How does an antibody grip a patch made mostly of hydrocarbon? The site considered here, on a protein from Rhodocollybia butyracea annotated as containing a bacteriophage T5 Orf172 DNA-binding domain, spreads aromatic and aliphatic side chains across strands and helices, with a few polar groups among them. A binder has to cover the greasy surface without stranding those groups away from water.

Target sequence: MARCPTHVLHKLILYRILHAISAADGWGVVYILFEGMTQAGDWIVKIGMSTDLIRRLCEHDRVCPNPARVPLDWIPVNFRRRQEVLLHLRTEIFCVDRPRTLCPFCQRRHAELFTLRPNDVQRVLSALKRLS

Starting antibody Fv: VH: EVQLQESGPSLVKPSQTLSLTCSVTGDSIFRYFVSWIRKFPGNKLEYMGYIDSNGGTYYHPSLKSRISITRDTSKNQHYLQLSSVTTEDTATYYCANYNLRYWGEGTLVTVSA VL: DIVLTQSPATLSVTPGDSVSLSCRASQSLSINLHWYQQKSHESPRLLIKYIFLRTSGIPSRFSGSGSGTDFTLSINSVETEDFGMYFCQQDRSSTPTFGGGTKLEIK

In silico complex, binder last:
Amino acid sequence: MARCPTHVLHKLILYRILHAISAADGWGVVYILFEGMTQAGDWIVKIGMSTDLIRRLCEHDRVCPNPARVPLDWIPVNFRRRQEVLLHLRTEIFCVDRPRTLCPFCQRRHAELFTLRPNDVQRVLSALKRLS
Amino acid sequence: EVQLQESGPSLVKPSQTLSLTCSVTGDSIFRYFVSWIRKFPGNKLEYMGYIDSNGGTYYHPSLKSRISITRDTSKNQHYLQLSSVTTEDTATYYCANYNLRYWGEGTLVTVSA
Amino acid sequence: DIVLTQSPATLSVTPGDSVSLSCRASQSLSINLHWYQQKSHESPRLLIKYIFLRTSGIPSRFSGSGSGTDFTLSINSVETEDFGMYFCQQDRSSTPTFGGGTKLEIK
């Protein structure tokens, strides 16, 4: 899997900060799910958004019955799409990997996954809380 | 975030029903999800049960025959009833939110003849 | 039920000491292990969720570690405000359970 170079990520972050919010964007929740661990003890998390967090969590469990999944945290925001993309880009700067392997529970390739060192999990959760 | 406060009698006689109210304020997508926990003398904590945002309940198996957790969403109040109490039910009773982040102040209930 | 065994039952220290509190589970917990502080006449306070994630407002001298069945709460340079009871709690099973607690007291 190819990752964007760090300088490209910084440009994309700046672009999203400077550009007008889409008319389709609006209130919602940005959330982080624990999806599992690597053999090295790194955490695999999913960063997503929804207008209805409870419904979205039920959809995740129905489509992919991963017994390890845990909702770690979430925050209501005024522009869920923009804030989710910014959190994705900021997380990609320091994440270990963006895994796209086949899931053993549902046989699909999950998007929006990040492998994080344990010390960086707190960093991502702090970044989530700074969204608004 | 939410704020929670327990209220009810501090003294209950054996064989009676213990009845407590939890008043909830604040705004959260899970504001109607309330858990009940009690702390016995000697610092032992026991999770008693919950009522979720949809009104579904879960009760600790050891209490299931005696416990009822209900609510009135129009008053932002949740209720704990524990029937047929004995002195072994003497404890400080807490209500808390779904993830046990926010707790009420607790209320001591003594079961004594 | 999943049993959580905390040790030691009491830990006597001088302010400035660094300490570790143990919690051992009867079954593997994945990340579903949390730590609470309770001071006299107060409600429990969530310190650490999911092994090592500090709750907002918790000082960095508190840290968590562990995996599987063995978990540790560490307090680096104990302050006078830290004395009180500490509990671990699991929510891996449908019935959440608490450990028996560790009392942190002044030597």

H: and L: mark the antibody's heavy and light chains, and residues without a prefix belong to the target. Numbering runs sequentially along each chain. All structures and outcomes here are computed, not measured. Each step mutates the template, meaning the best design so far, and is compared with it.

## Step 1: L:Phe52, L:Arg92 and L:Pro96

Mutating L:Phe52 to Ala, L:Arg92 to Lys and L:Pro96 to Tyr sharply reduces predicted binding. In the template, L:Phe52 of CDR-L2 rests against Trp43, Pro118 and Val121. In CDR-L3, L:Arg92 hydrogen-bonds to the Pro67 backbone, while L:Pro96 makes no lasting contact.

The variant cannot be placed reliably on the target. Losing the phenyl ring is a plausible cause, but any of the mutations could contribute. The starting design remains the template.

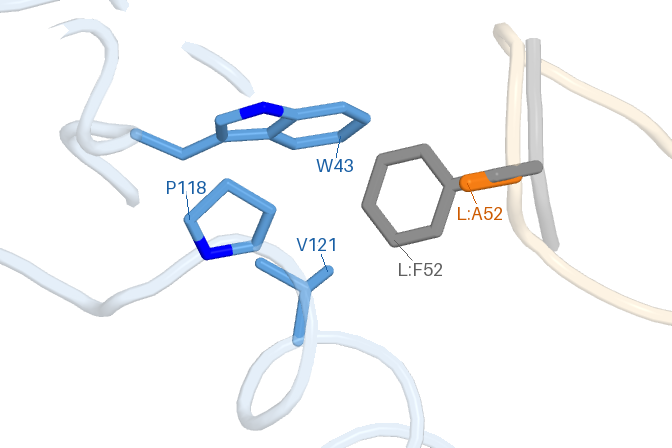
L:Phe52 to Ala beside Trp43, Pro118 and Val121, with the old side chain gray, the new one orange and target residues blue. These views use one predicted model apiece and draw its polar contacts as dashes; the text counts only contacts that most of the models share.

## Step 2: L:Ser30 and L:Tyr50

With L:Ser30 to Asn and L:Tyr50 to Phe, the modelled interface improves. The serine in CDR-L1 only grazes Phe34, whereas the longer asparagine hydrogen-bonds to the backbone of Ala68. In CDR-L2, phenylalanine keeps the tyrosine's packing on Val70 and Leu72 while shedding a hydroxyl. Either change could help, and both enter the template.

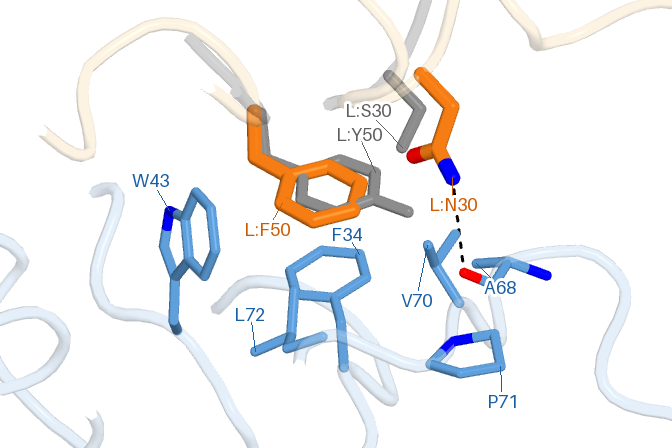
L:Ser30 to Asn and L:Tyr50 to Phe, near Phe34, Ala68, Val70 and Leu72.

## Step 3: L:Asn30

L:Asn30 to Ala is disfavored by the calculation. A methyl group cannot make the hydrogen bond to Ala68, and the position loses steady contact with the target. This suggests that the amide earns its place by pairing with the loop backbone, and the asparagine stays.

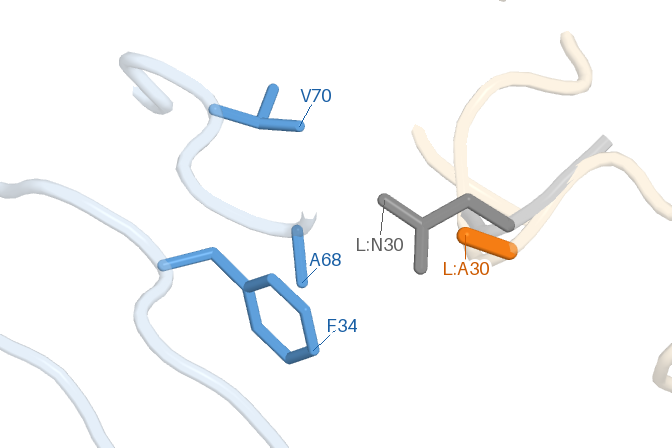
L:Asn30 to Ala, with Phe34, Ala68 and Val70.

## Step 4: H:Ser53 and H:Tyr98

Combining H:Ser53 to Tyr with H:Tyr98 to Met leaves predicted binding essentially unchanged. The new tyrosine in CDR-H2 reaches Ile54, with which serine had no steady contact. H:Phe33 also settles against Ile54, but H:Phe30 leaves it. In CDR-H3, methionine only brushes Trp74, where the tyrosine had packed. The contacts seem to be traded for no net gain, and neither mutation is kept.

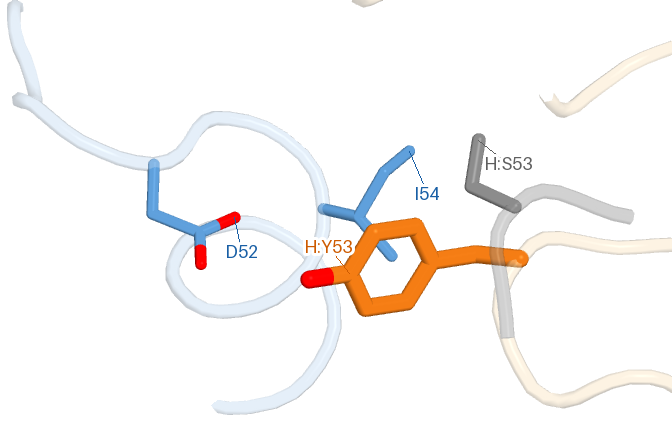
H:Ser53 to Tyr near Asp52 and Ile54, with the old binder overlaid on the new pose.

## Step 5: L:Phe50

Reverting L:Phe50 to Tyr gives a design that is inferior by the score. The ring still lies on Val70 and Leu72, and the restored hydroxyl even hydrogen-bonds to the Pro71 backbone.

An extra hydrogen bond is not automatically a gain. A hydroxyl must give up water to enter an interface, and in these nonpolar surroundings the new bond may not repay that cost. Phenylalanine is retained.

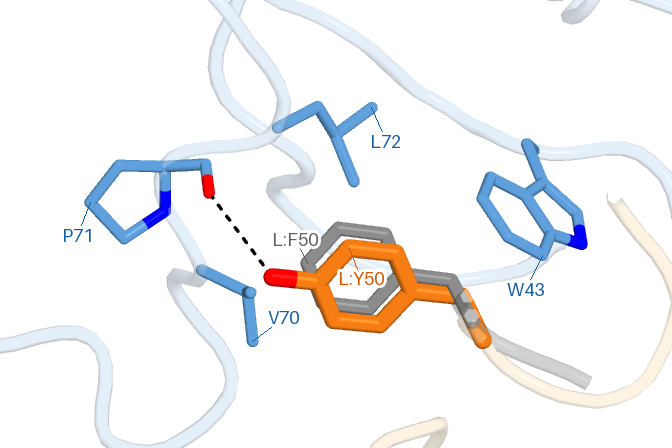
L:Phe50 to Tyr among Trp43, Val70, Pro71 and Leu72.

## Step 6: H:Tyr98

On its own, H:Tyr98 to Met is predicted to be tolerated, with no real gain or loss. The flexible, nonpolar methionine packs against Trp74 as the tyrosine does, so this contact apparently does not require an aromatic ring. It also hints that H:Tyr53 added little in step 4. The template stands.

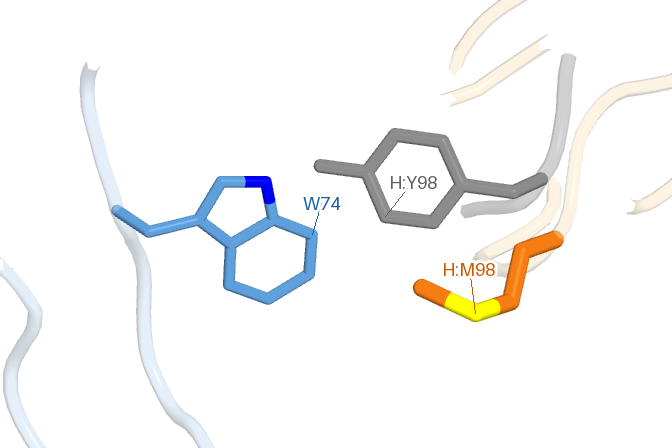
H:Tyr98 to Met next to Trp74.

## Step 7: H:Tyr32 and H:Asn99

H:Tyr32 to Asp together with H:Asn99 to Leu makes little difference to the modelled interface. Position H:32, in CDR-H1, has no steady target contact with either side chain. Leucine gives CDR-H3 a new contact with Trp74 that asparagine lacked. Either that packing is worth little or the aspartate offsets it, and the pair is set aside.

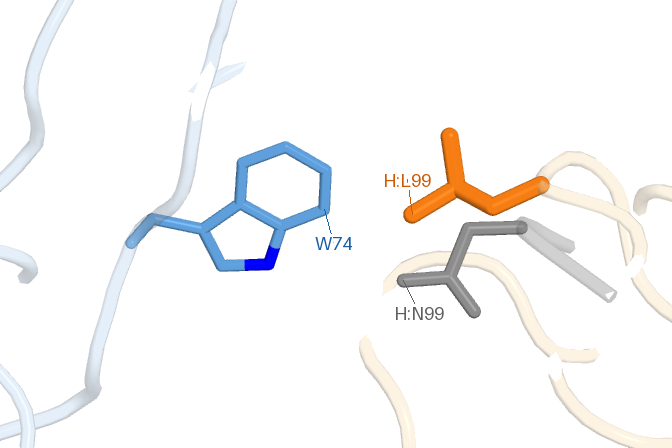
H:Asn99 to Leu alongside Trp74.

## Step 8: H:Tyr32, H:Ser53 and L:Arg54

The combination of H:Tyr32 to Asp, H:Ser53 to Tyr and L:Arg54 to Trp is favored by the calculation. H:Asp32 again makes no lasting contact, and H:Tyr53 again reaches Ile54. In CDR-L2, tryptophan preserves the hydrogen bond from the binder's backbone to Gln122 and also packs against that residue.

A broad indole is well suited to lying along a glutamine. Since both heavy-chain mutations appeared earlier in neutral combinations, the tryptophan is a tempting explanation, but it has not been isolated. All three join the template.

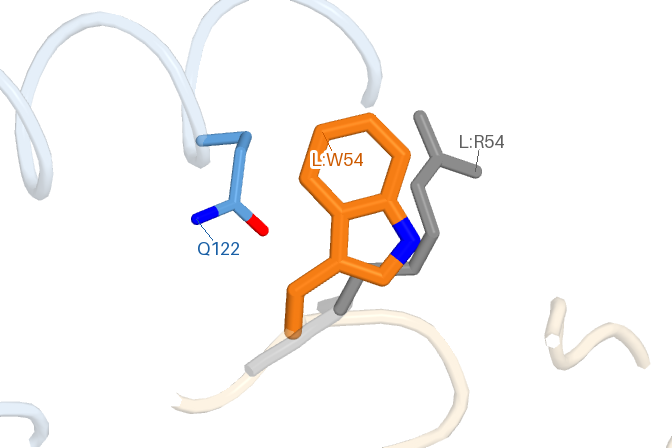
L:Arg54 to Trp at Gln122.

## Step 9: L:Ile31 and L:Arg92

Changing L:Ile31 to Ser and L:Arg92 to Gly makes the modelled interface deteriorate badly. The isoleucine in CDR-L1 nestles among Phe34, Trp43 and Val70, a hydrophobic cluster that a small, polar serine would cover poorly. Glycine has no side chain to replace the arginine's bond to the Pro67 backbone. No dependable pose emerges, and the blame cannot be divided. Both original residues stay.

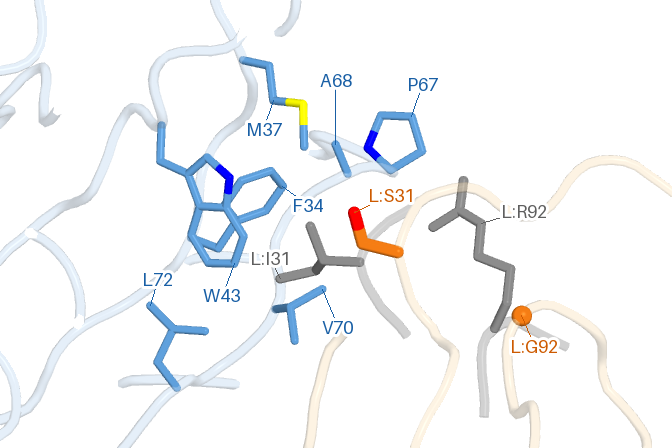
L:Ile31 to Ser and L:Arg92 to Gly, overlaid on the template's pose near Phe34, Trp43, Pro67 and Val70.

## Step 10: H:Tyr98, L:Phe50 and L:Phe52

Together, H:Tyr98 to Trp, L:Phe50 to Met and L:Phe52 to Gly are predicted to be highly damaging. In the current template H:Tyr98 only skims Trp74, but L:Phe50 covers Val70 and Leu72, and L:Phe52 covers Trp43 and Pro118.

The variant's placement is too uncertain to read contacts from. Stripping both rings from CDR-L2 probably removes much of its packing surface, though the bulkier H:Trp98 may also interfere. None is adopted.

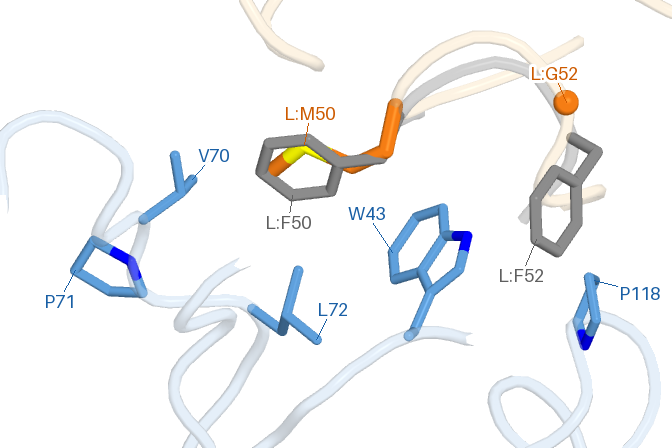
L:Phe50 to Met and L:Phe52 to Gly, with Trp43, Val70, Leu72 and Pro118.

## Step 11: L:Leu53 and L:Trp54

Predicted binding falls steeply with L:Leu53 to Tyr and L:Trp54 to Thr. Tyrosine retains the leucine's partners, Trp43, Val121, Gln122 and Leu125, and adds a hydrogen bond to the Pro118 backbone. Threonine, however, hardly reaches Gln122, losing both the tryptophan's packing and the backbone hydrogen bond.

The whole antibody shifts. L:Phe52 comes off Pro118, while H:Ile29 meets Trp27 and Pro76, and H:Phe30 also meets Pro76. An oversized tyrosine, the loss of the indole or both may be responsible, and the new contacts evidently do not compensate. The template is unchanged.

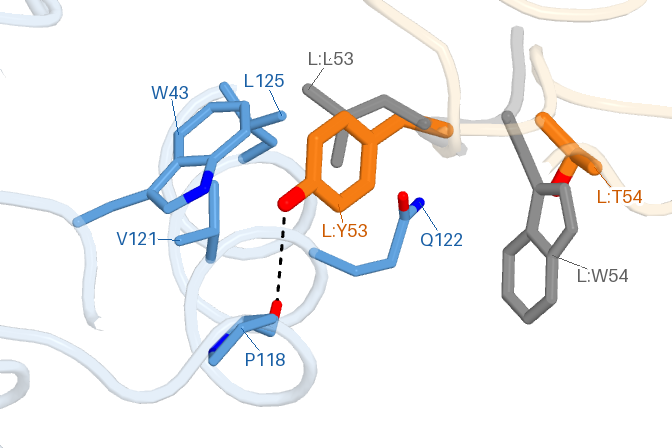
L:Leu53 to Tyr and L:Trp54 to Thr amid Trp43, Pro118, Val121, Gln122 and Leu125.

## Step 12: H:Tyr53

H:Tyr53 to Val is predicted to be advantageous. Both side chains pack on Ile54, so the contacts alone do not explain the gain. Perhaps compact, branched valine reaches the isoleucine, as the original serine could not, without a large ring to accommodate. Valine is carried forward.

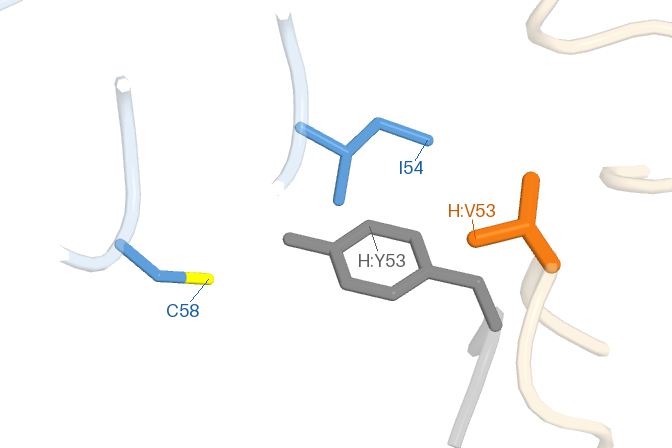
H:Tyr53 to Val near Ile54 and Cys58.

## Step 13: H:Tyr98, L:Phe52 and L:Leu53

A variant carrying H:Tyr98 to Asp, L:Phe52 to Trp and L:Leu53 to Val is far inferior by the score. It has no trustworthy pose, so only the template's contacts offer clues. Aspartate would put a charge where tyrosine packs on Trp74, tryptophan would add bulk against Trp43 and Pro118, and valine would have less reach toward Trp43, Val121, Gln122 and Leu125. Any of these could hurt, and all are dropped.

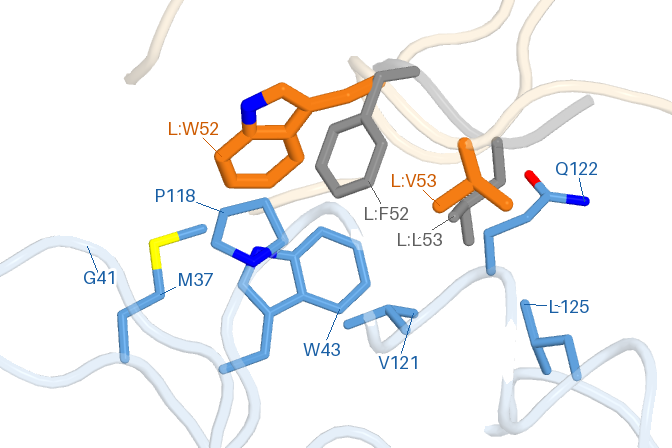
L:Phe52 to Trp and L:Leu53 to Val, with Trp43, Pro118, Val121, Gln122 and Leu125.

## Step 14: L:Leu53

The calculation strongly disfavors L:Leu53 to Glu. Leucine sits in a largely nonpolar pocket formed by Trp43, Val121, Gln122 and Leu125, and with glutamate the antibody finds no convincing position. The likely reason is that a carboxylate is costly to bury, and none of these residues offers a positive charge in return. Leucine remains.

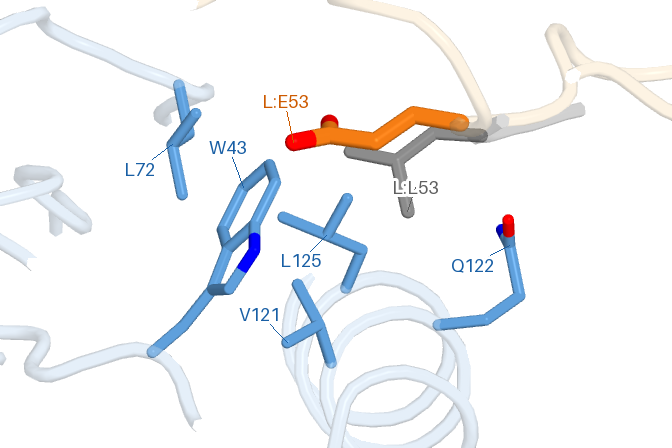
L:Leu53 to Glu, overlaid on the template's pose beside Trp43, Leu72, Val121, Gln122 and Leu125.

## Step 15: L:Phe52

With L:Phe52 to Trp alone, predicted binding is greatly reduced. Tryptophan touches Trp43 and Pro118 just as phenylalanine does, so the contacts do not reveal why. The larger ring system may simply fit less well. This mutation could by itself account for the drop in step 13, and phenylalanine is kept.

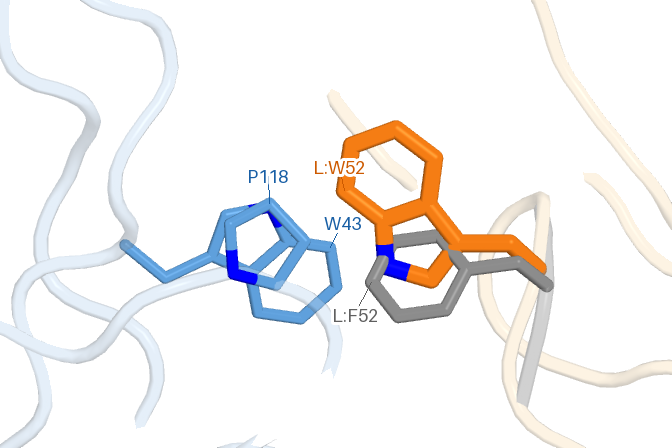
L:Phe52 to Trp against Trp43 and Pro118.

## The resulting design

The best design is the template from step 12, which carries H:Tyr32 to Asp, H:Ser53 to Val, L:Ser30 to Asn, L:Tyr50 to Phe and L:Arg54 to Trp. It is far superior to the start by the score, and its interface is modelled with confidence. That model also shows a salt bridge between the framework residue L:Lys49 and Asp73.

Final sequence: VH: EVQLQESGPSLVKPSQTLSLTCSVTGDSIFRDFVSWIRKFPGNKLEYMGYIDVNGGTYYHPSLKSRISITRDTSKNQHYLQLSSVTTEDTATYYCANYNLRYWGEGTLVTVSA VL: DIVLTQSPATLSVTPGDSVSLSCRASQSLNINLHWYQQKSHESPRLLIKFIFLWTSGIPSRFSGSGSGTDFTLSINSVETEDFGMYFCQQDRSSTPTFGGGTKLEIK

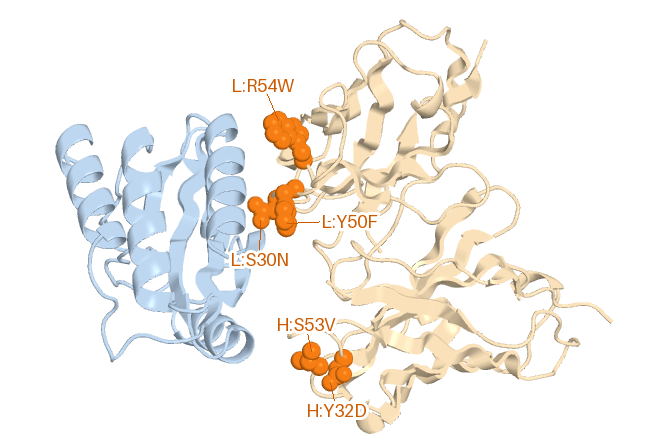
The final complex, with the target pale blue, the binder pale orange and side chains that differ from the start as orange spheres.

## What this target wants

The predictions favor a closely fitted hydrophobic core on the light chain: L:Phe50 over Val70 and Leu72, L:Phe52 against Trp43 and Pro118, and L:Leu53 in the pocket lined by Trp43, Val121 and Leu125. L:Ile31 and L:Trp54 extend this surface, and L:Arg92 bonds to the Pro67 backbone, though these three were only changed in combinations. At L:30, the calculation prefers an amide that can reach the Ala68 backbone.

The heavy chain appears more forgiving. H:Ile29 and H:Phe30 pack on the target's Leu53, Ile54 and Trp74, a compact valine is favored over tyrosine at H:53, and either tyrosine or methionine serves at H:98.

The predictions argue against a negative charge at L:53, extra bulk at L:52 and a hydroxyl on the ring at L:50, even one that makes a hydrogen bond. Combinations that shrink the light chain's core side chains also fare poorly. What they favor is nonpolar side chains of the right size at the center, with polar contacts around them.